# Tuning a nanobody against PqqD

A phenylalanine in a loop gives this site its most distinctive feature, a greasy ring beside a strand and a helix. The target is coenzyme PQQ synthesis protein D (PqqD) from Ruminococcus. All structures and outcomes here are predictions, with no experiment behind them.

Target sequence: MKLSKDFLLHHNGEECLVVSTGNAAFAGLVRTNKTAARILDCLAKGADRAQIIENLTARYDAPREQIAGDVDHILEQLRRIGAIDD

Starting nanobody: QVQLQESGGGLVQAGGSLRLSCAVSGSGIYILRTDWYRQAPGKQRELVASLDSYGRTNYADSVKGRFTITRDNAKNTVYLQMNSLKPEDTAVYYCHAEISRSPRGEMIFSYWGQGTQVTVSS

Predicted structure:
Amino acid sequence: MKLSKDFLLHHNGEECLVVSTGNAAFAGLVRTNKTAARILDCLAKGADRAQIIENLTARYDAPREQIAGDVDHILEQLRRIGAIDD
Amino acid sequence: QVQLQESGGGLVQAGGSLRLSCAVSGSGIYILRTDWYRQAPGKQRELVASLDSYGRTNYADSVKGRFTITRDNAKNTVYLQMNSLKPEDTAVYYCHAEISRSPRGEMIFSYWGQGTQVTVSS
């Protein structure tokens, strides 16, 4: 999985913006929290689901099952706007 | 997919009224804020009215007392009632919404309609 070339990340402190370059079907802006921003950073480098979950479990003291659920929910939302290239 | 569709624009004489509608389609969404913007030829897009999820409203000074933003939650539809219209109100009016797909609000999506033309003749 990789972040689509039609989307750019802009970090502003703990907030991250996902900006469409104008060629994507979704032409809006996405504001994200720090957890979603870390997932987006993984996608910018290219990662699979397991690698994203491992990255977050190394950084958060939360149950792996909860982290995996949060990852899947965020990935689904990103796929809905066409932000993920497989 | 979430879509915003504006309607109710058109040509109206000065002093007249129009009601713009913006239908928000999509399932599993939480609408956090809705706005109306307008853009006249050669000008920057400007905020006209906003309505948040707490029912708080905000208006541009140029439209206060003449325009009213409301929302029908059952229809997921936002309205802009425009009274006492002036030629200066001539613009393309855009609906805008901030939407979350989760009560946790990890991601807040900004959606725009395609715009509806309002022309006020003297």

Numbering is sequential along each chain, not an antibody scheme. The binder's CDR3 pairs with the target's L29 to N33 through backbone hydrogen bonds and reaches the helix spanning D70 to I81. Each mutant changes the template, the best binder so far.

## 1. M107G and F109L

M107G with F109L presumably makes the binder far inferior to the template. In CDR3, M107 rests against target V30, T32, I74, Q77 and L78, and F109 against F26, V30 and I81. The mutant has no reliable docking. Lost hydrophobic bulk is a plausible cause, though the changes cannot be separated here.

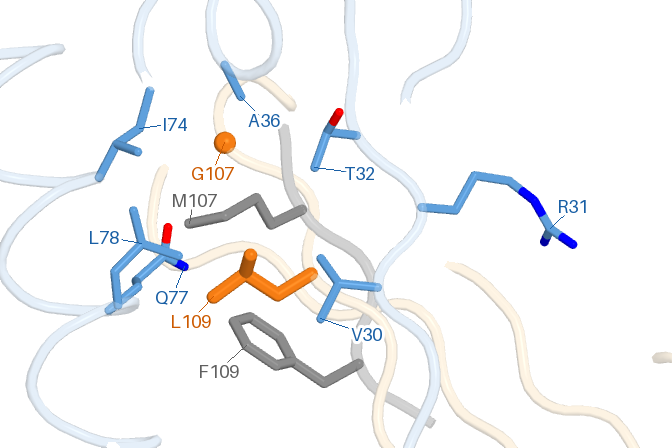
M107G and F109L near target V30, I74 and L78, with old side chains gray, new ones orange and target residues blue. Throughout, dashed lines are the polar contacts of just the one model drawn; the text goes by what most predictions agree on, which may be fewer bonds.

## 2. F109L

The F109L mutant shows reduced predicted binding. It too cannot be placed confidently. Leucine is hydrophobic but smaller than phenylalanine, and in this template it may cover target F26, V30 and I81 less well.

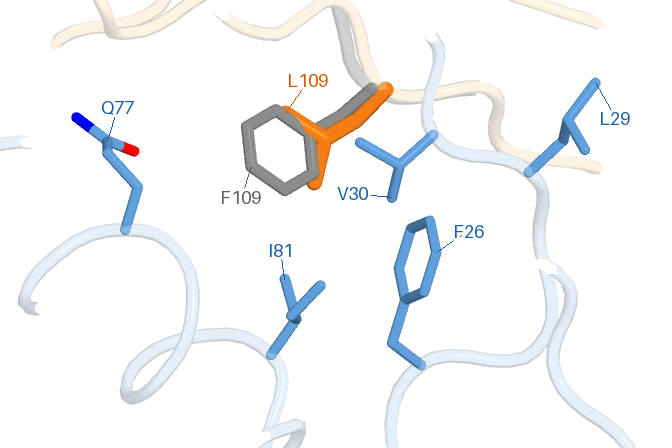
F109L near target F26, V30 and I81.

## 3. G28V and R101F

After G28V and R101F, the binder is expected to gain affinity. Binder position 28, in CDR1, has no stable contact before or after. In CDR3, R101 lies against target Q77 and R80, putting like charges together, whereas F101 packs on R80 without that repulsion. This may explain the gain, although neither change is isolated. Both enter the template.

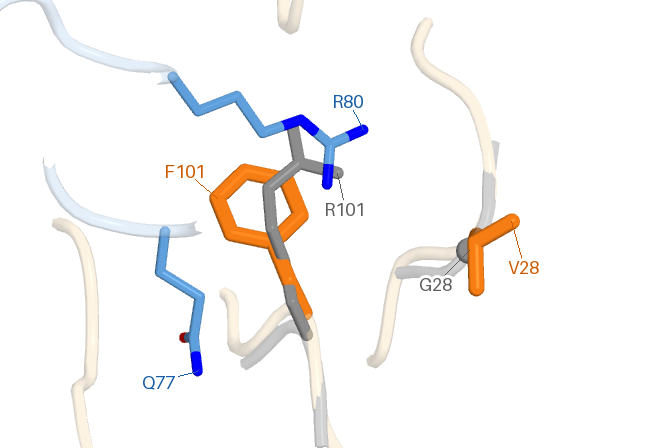
R101F and G28V, with target Q77 and R80.

## 4. S110G

S110G is a predicted improvement and is kept. Glycine gives up serine's packing on target L29 but retains the backbone hydrogen bond to it. The contacts do not explain the gain; perhaps a more flexible backbone pairs more easily with the strand.

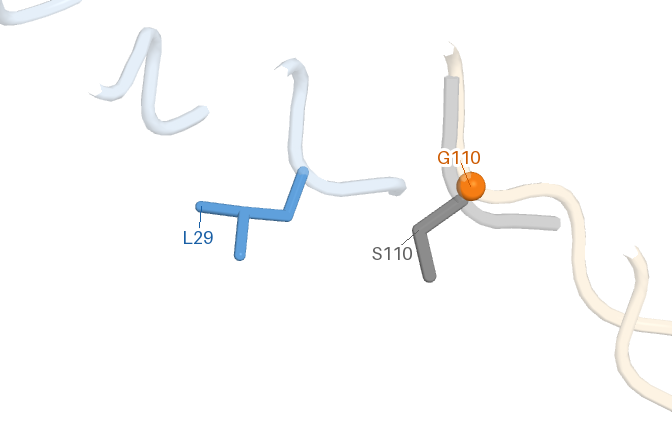
S110G beside target L29.

## 5. S27G and F109N

Modelling S27G with F109N suggests much poorer binding. No dependable pose emerges. Binder S27 only grazes target R80, while F109 covers F26, V30, Q77 and I81. A polar amide on that mostly greasy patch is the likelier culprit.

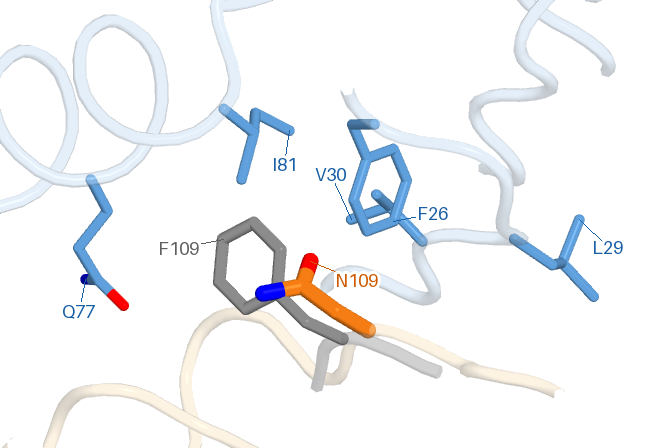
F109N near target F26, V30 and I81.

## 6. E98D and E106L

E98D with E106L presumably leaves the binder far weaker than the template. D98 preserves the salt bridge to target R31. L106 keeps the backbone bond to N33 and packing on I74, and adds packing on D70, but cannot make glutamate's hydrogen bond to Q77. Binder M107 also leaves target A36. Position 106 may need a polar tip, though shortening residue 98 could matter too.

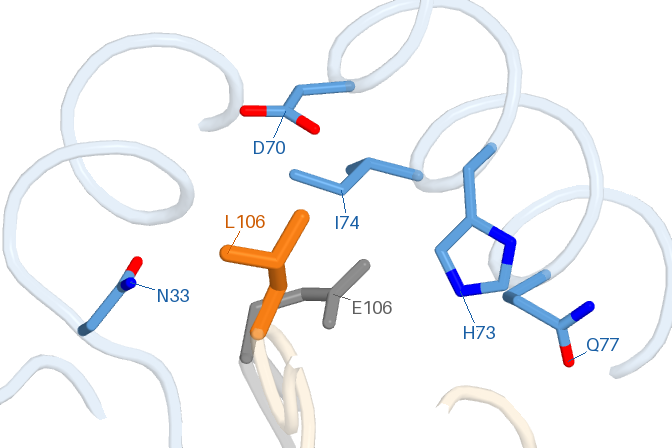
E106L among target N33, D70, I74 and Q77.

## 7. S27D, G105R and F109L

The S27D, G105R and F109L mutant shows improved predicted binding and becomes the template. Binder D27 and V28 now form backbone hydrogen bonds to target R80, which S27 merely brushed. R105, like the glycine before it, has no lasting contact. L109 holds target F26, V30 and I81 but not Q77.

Elsewhere, binder F101 reaches I81 and S102 bonds to H73, while M107 leaves T32 and A36. F109L alone hurt an earlier template, so its effect may depend on context, or its companions may outweigh it.

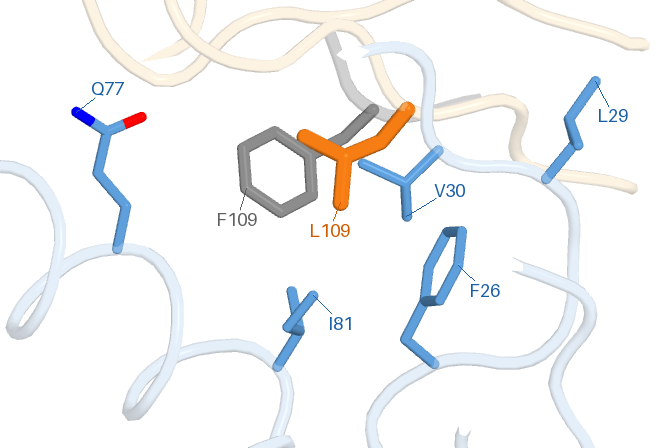
F109L against target F26, V30 and I81.

## 8. D27S, L109F and G110S

After the reversions D27S, L109F and G110S, the binder is expected to lose affinity. F109 regains target Q77, S110 packs on L29, and M107 recovers T32 and A36. However, CDR1's bonds to R80 disappear, along with F101's contact with I81 and S102's bond to H73. R105 remains, so it seems insufficient to hold that arrangement alone.

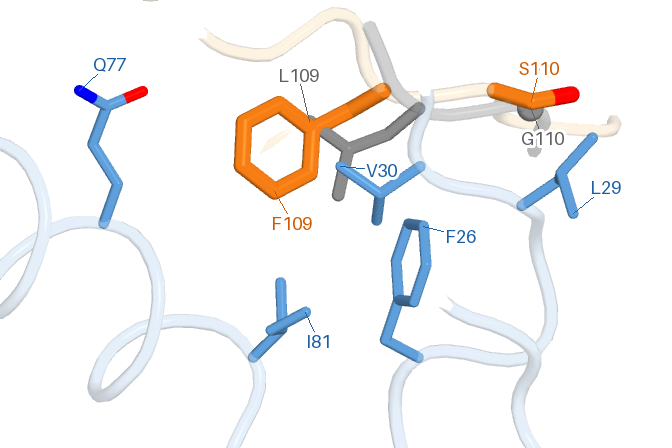
L109F and G110S near target F26, L29, V30 and I81.

## 9. L109K

L109K is a large predicted regression. The model no longer settles on a pose. Lysine brings a charge to where leucine meets target F26, V30 and I81, and shielding that charge from water is probably costly.

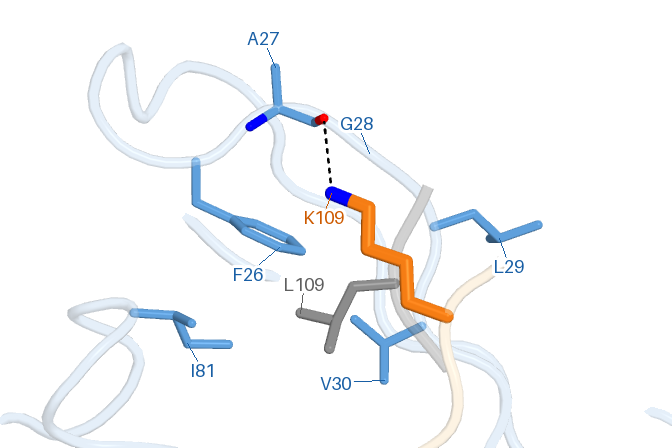
L109K near target F26, V30 and I81.

## 10. F101V, S102E and R104K

Modelling F101V, S102E and R104K suggests far poorer binding. The docking becomes uncertain. All three face the target helix: F101 lies on Q77, R80 and I81, S102 bonds to H73, and R104 contacts H73 while forming a salt bridge with D70. Valine has less reach, glutamate adds charge and lysine offers fewer hydrogen bond donors, so any could contribute.

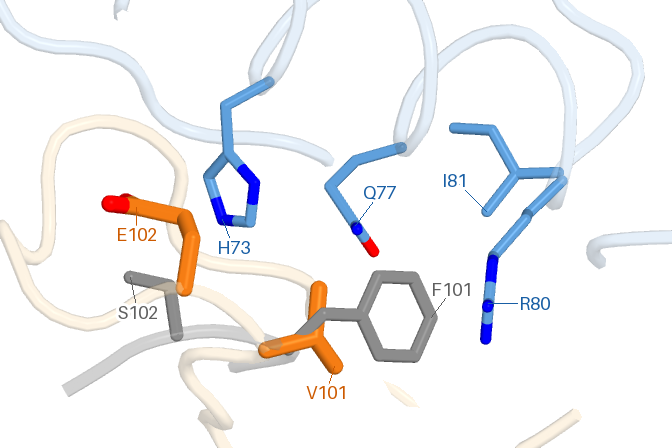
F101V and S102E near target H73, Q77, R80 and I81.

## 11. S102G and G110A

S102G with G110A presumably makes a much weaker binder. G102 lacks the hydroxyl that bonded to target H73 and scarcely reaches it. A110 keeps the L29 backbone bond, packs on L29 and adds a backbone bond to target A27. Yet CDR1 loses its bonds to R80, F101 leaves I81, and binder E106 approaches the like-charged D70. The new strand contacts apparently cannot offset the losses on the helix.

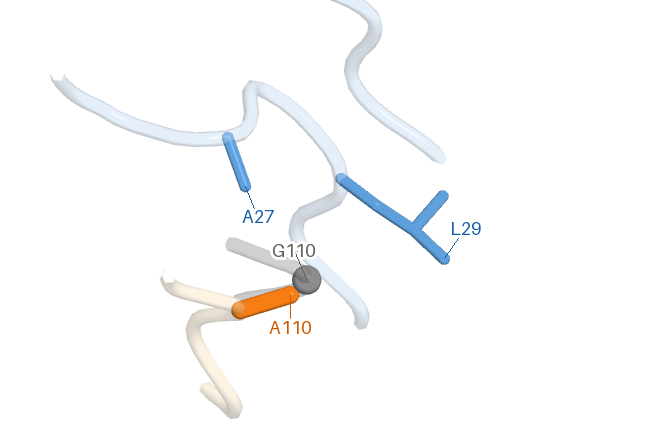
G110A beside target A27 and L29.

## 12. F101E

The F101E mutant shows sharply reduced predicted binding. Glutamate forms a salt bridge with target R80, but the ring's packing on Q77, R80 and I81 is gone, as are CDR1's bonds to R80. Covering this surface seems to matter more than matching its charge.

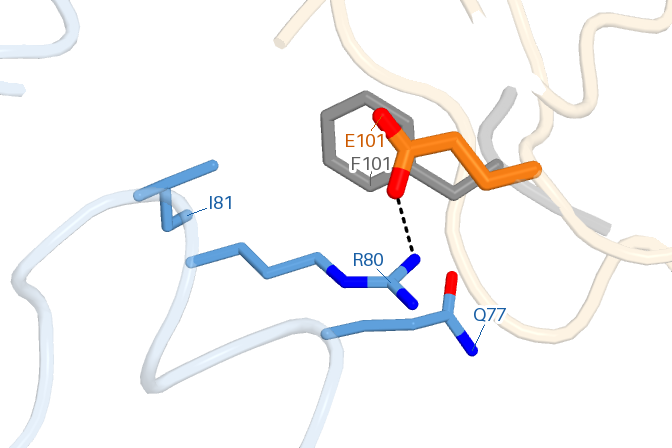
F101E near target Q77, R80 and I81.

## 13. F101V, R104Y and E106S

After F101V, R104Y and E106S, a large loss in affinity is expected. No trustworthy pose is found. Valine shrinks the cover over target Q77, R80 and I81, tyrosine cannot form R104's salt bridge with D70, and serine is probably too short for E106's hydrogen bonds to H73 and Q77. Their separate costs are unknown.

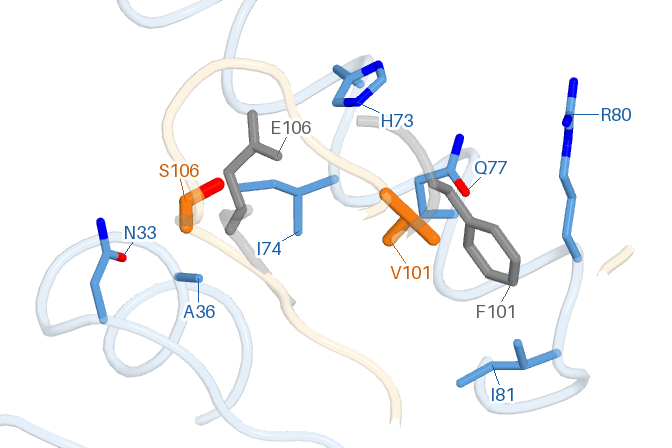
E106S and F101V near target N33, H73, Q77 and R80.

## 14. S102V, I108L and G110R

S102V, I108L and G110R together are a steep predicted step back. The binder's placement is unresolved. Valine cannot replace S102's hydrogen bond to target H73. Binder I108 and G110 pair with R31 and L29 through backbone atoms, which the new residues also have, but different side chains could disturb that pairing.

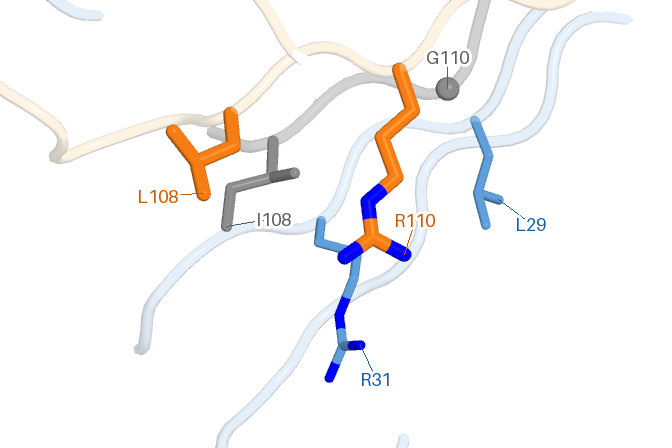
G110R and I108L beside target L29 and R31.

## 15. S102T

Modelling S102T suggests much poorer binding. Threonine packs on target H73 and I74 in place of serine's hydrogen bond to H73. Binder P103 gains packing on H73 and M107 on I74, but E106 nears the like-charged D70, and R80 loses both F101 and its bonds to CDR1. One extra methyl group appears enough to shift the loop.

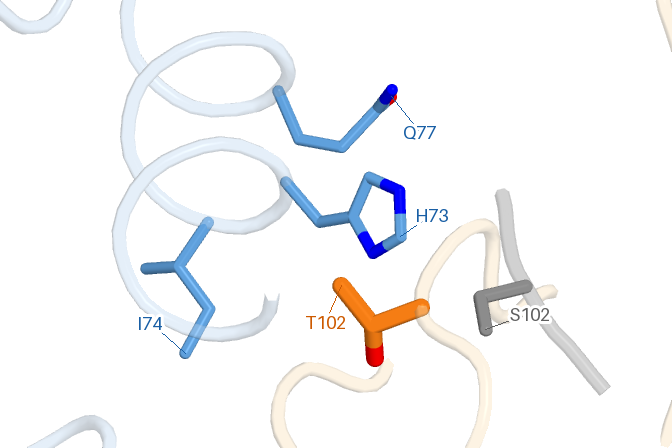
T102 from the S102T change, near target H73, I74 and Q77.

## 16. F101N

F101N presumably leaves the binder far behind the template. Asparagine touches target Q77 but not R80 or I81. CDR1's bonds to R80 vanish again, and binder R104 stops packing on H73. As with glutamate, this suggests that the ring also supports neighbouring contacts.

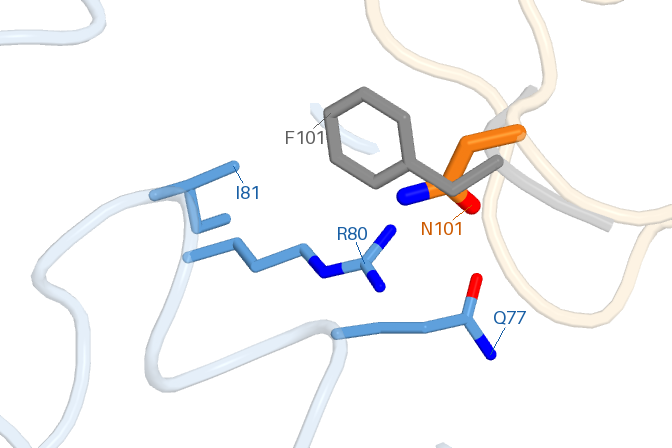
F101N near target Q77, R80 and I81.

## 17. D27E, E106S and M107T

The D27E, E106S and M107T mutant shows greatly reduced predicted binding. It has no convincing pose. Glutamate lengthens a CDR1 residue whose backbone bonds to target R80. Serine shortens E106, which reaches H73 and Q77, and threonine replaces the long methionine lying on V30, Q77 and L78. The CDR3 changes look more disruptive, but that is an inference.

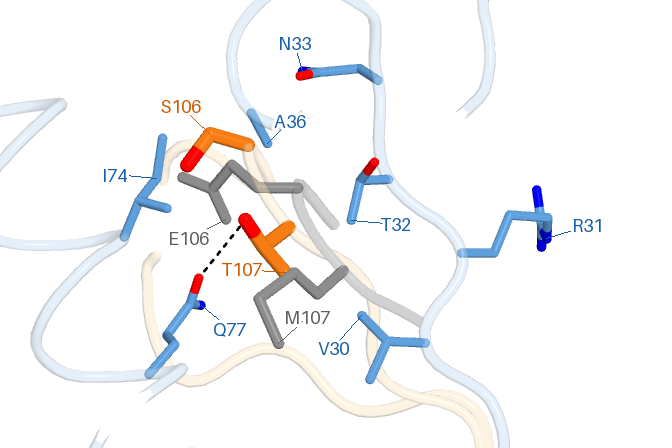
E106S and M107T near target V30, N33, I74 and Q77.

## The resulting binder

Mutant 7 is the best overall, carrying S27D, G28V, R101F, G105R, F109L and S110G. Its interface is modelled with confidence, and its predicted binding is far better than the starting nanobody's.

Final sequence: QVQLQESGGGLVQAGGSLRLSCAVSGDVIYILRTDWYRQAPGKQRELVASLDSYGRTNYADSVKGRFTITRDNAKNTVYLQMNSLKPEDTAVYYCHAEISFSPRREMILGYWGQGTQVTVSS

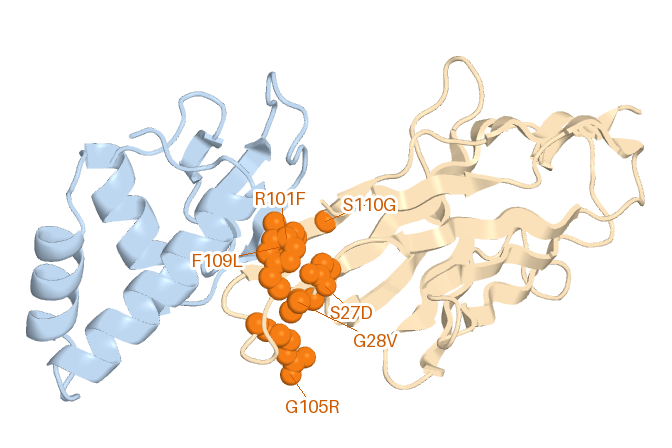
The final complex, with the target pale blue, the binder pale orange and side chains that differ from the start as orange spheres.

## What this target wants

Along the target strand, the predictions favor backbone pairing from binder positions 106, 108 and 110 to N33, R31 and L29, with glycine preferred over serine at 110. An acid at binder position 98 meets target R31.

They favor hydrophobic side chains on the greasy surface: leucine or, depending on context, phenylalanine at 109 over target F26, V30 and I81, with Y111 also on F26. Methionine at 107 covers V30 and L78, though it is never changed alone.

On the target helix, they favor phenylalanine at 101 over Q77, R80 and I81, serine at 102 for H73, and backbone bonds from binder D27 and V28 to R80. R104 pairs with target D70 and E106 bonds to H73 and Q77, though both are varied only alongside other changes.

The predictions argue against polar or charged residues at 101 and 109, even a slightly bulkier residue at 102, and new contacts gained at the expense of CDR1's hold on target R80.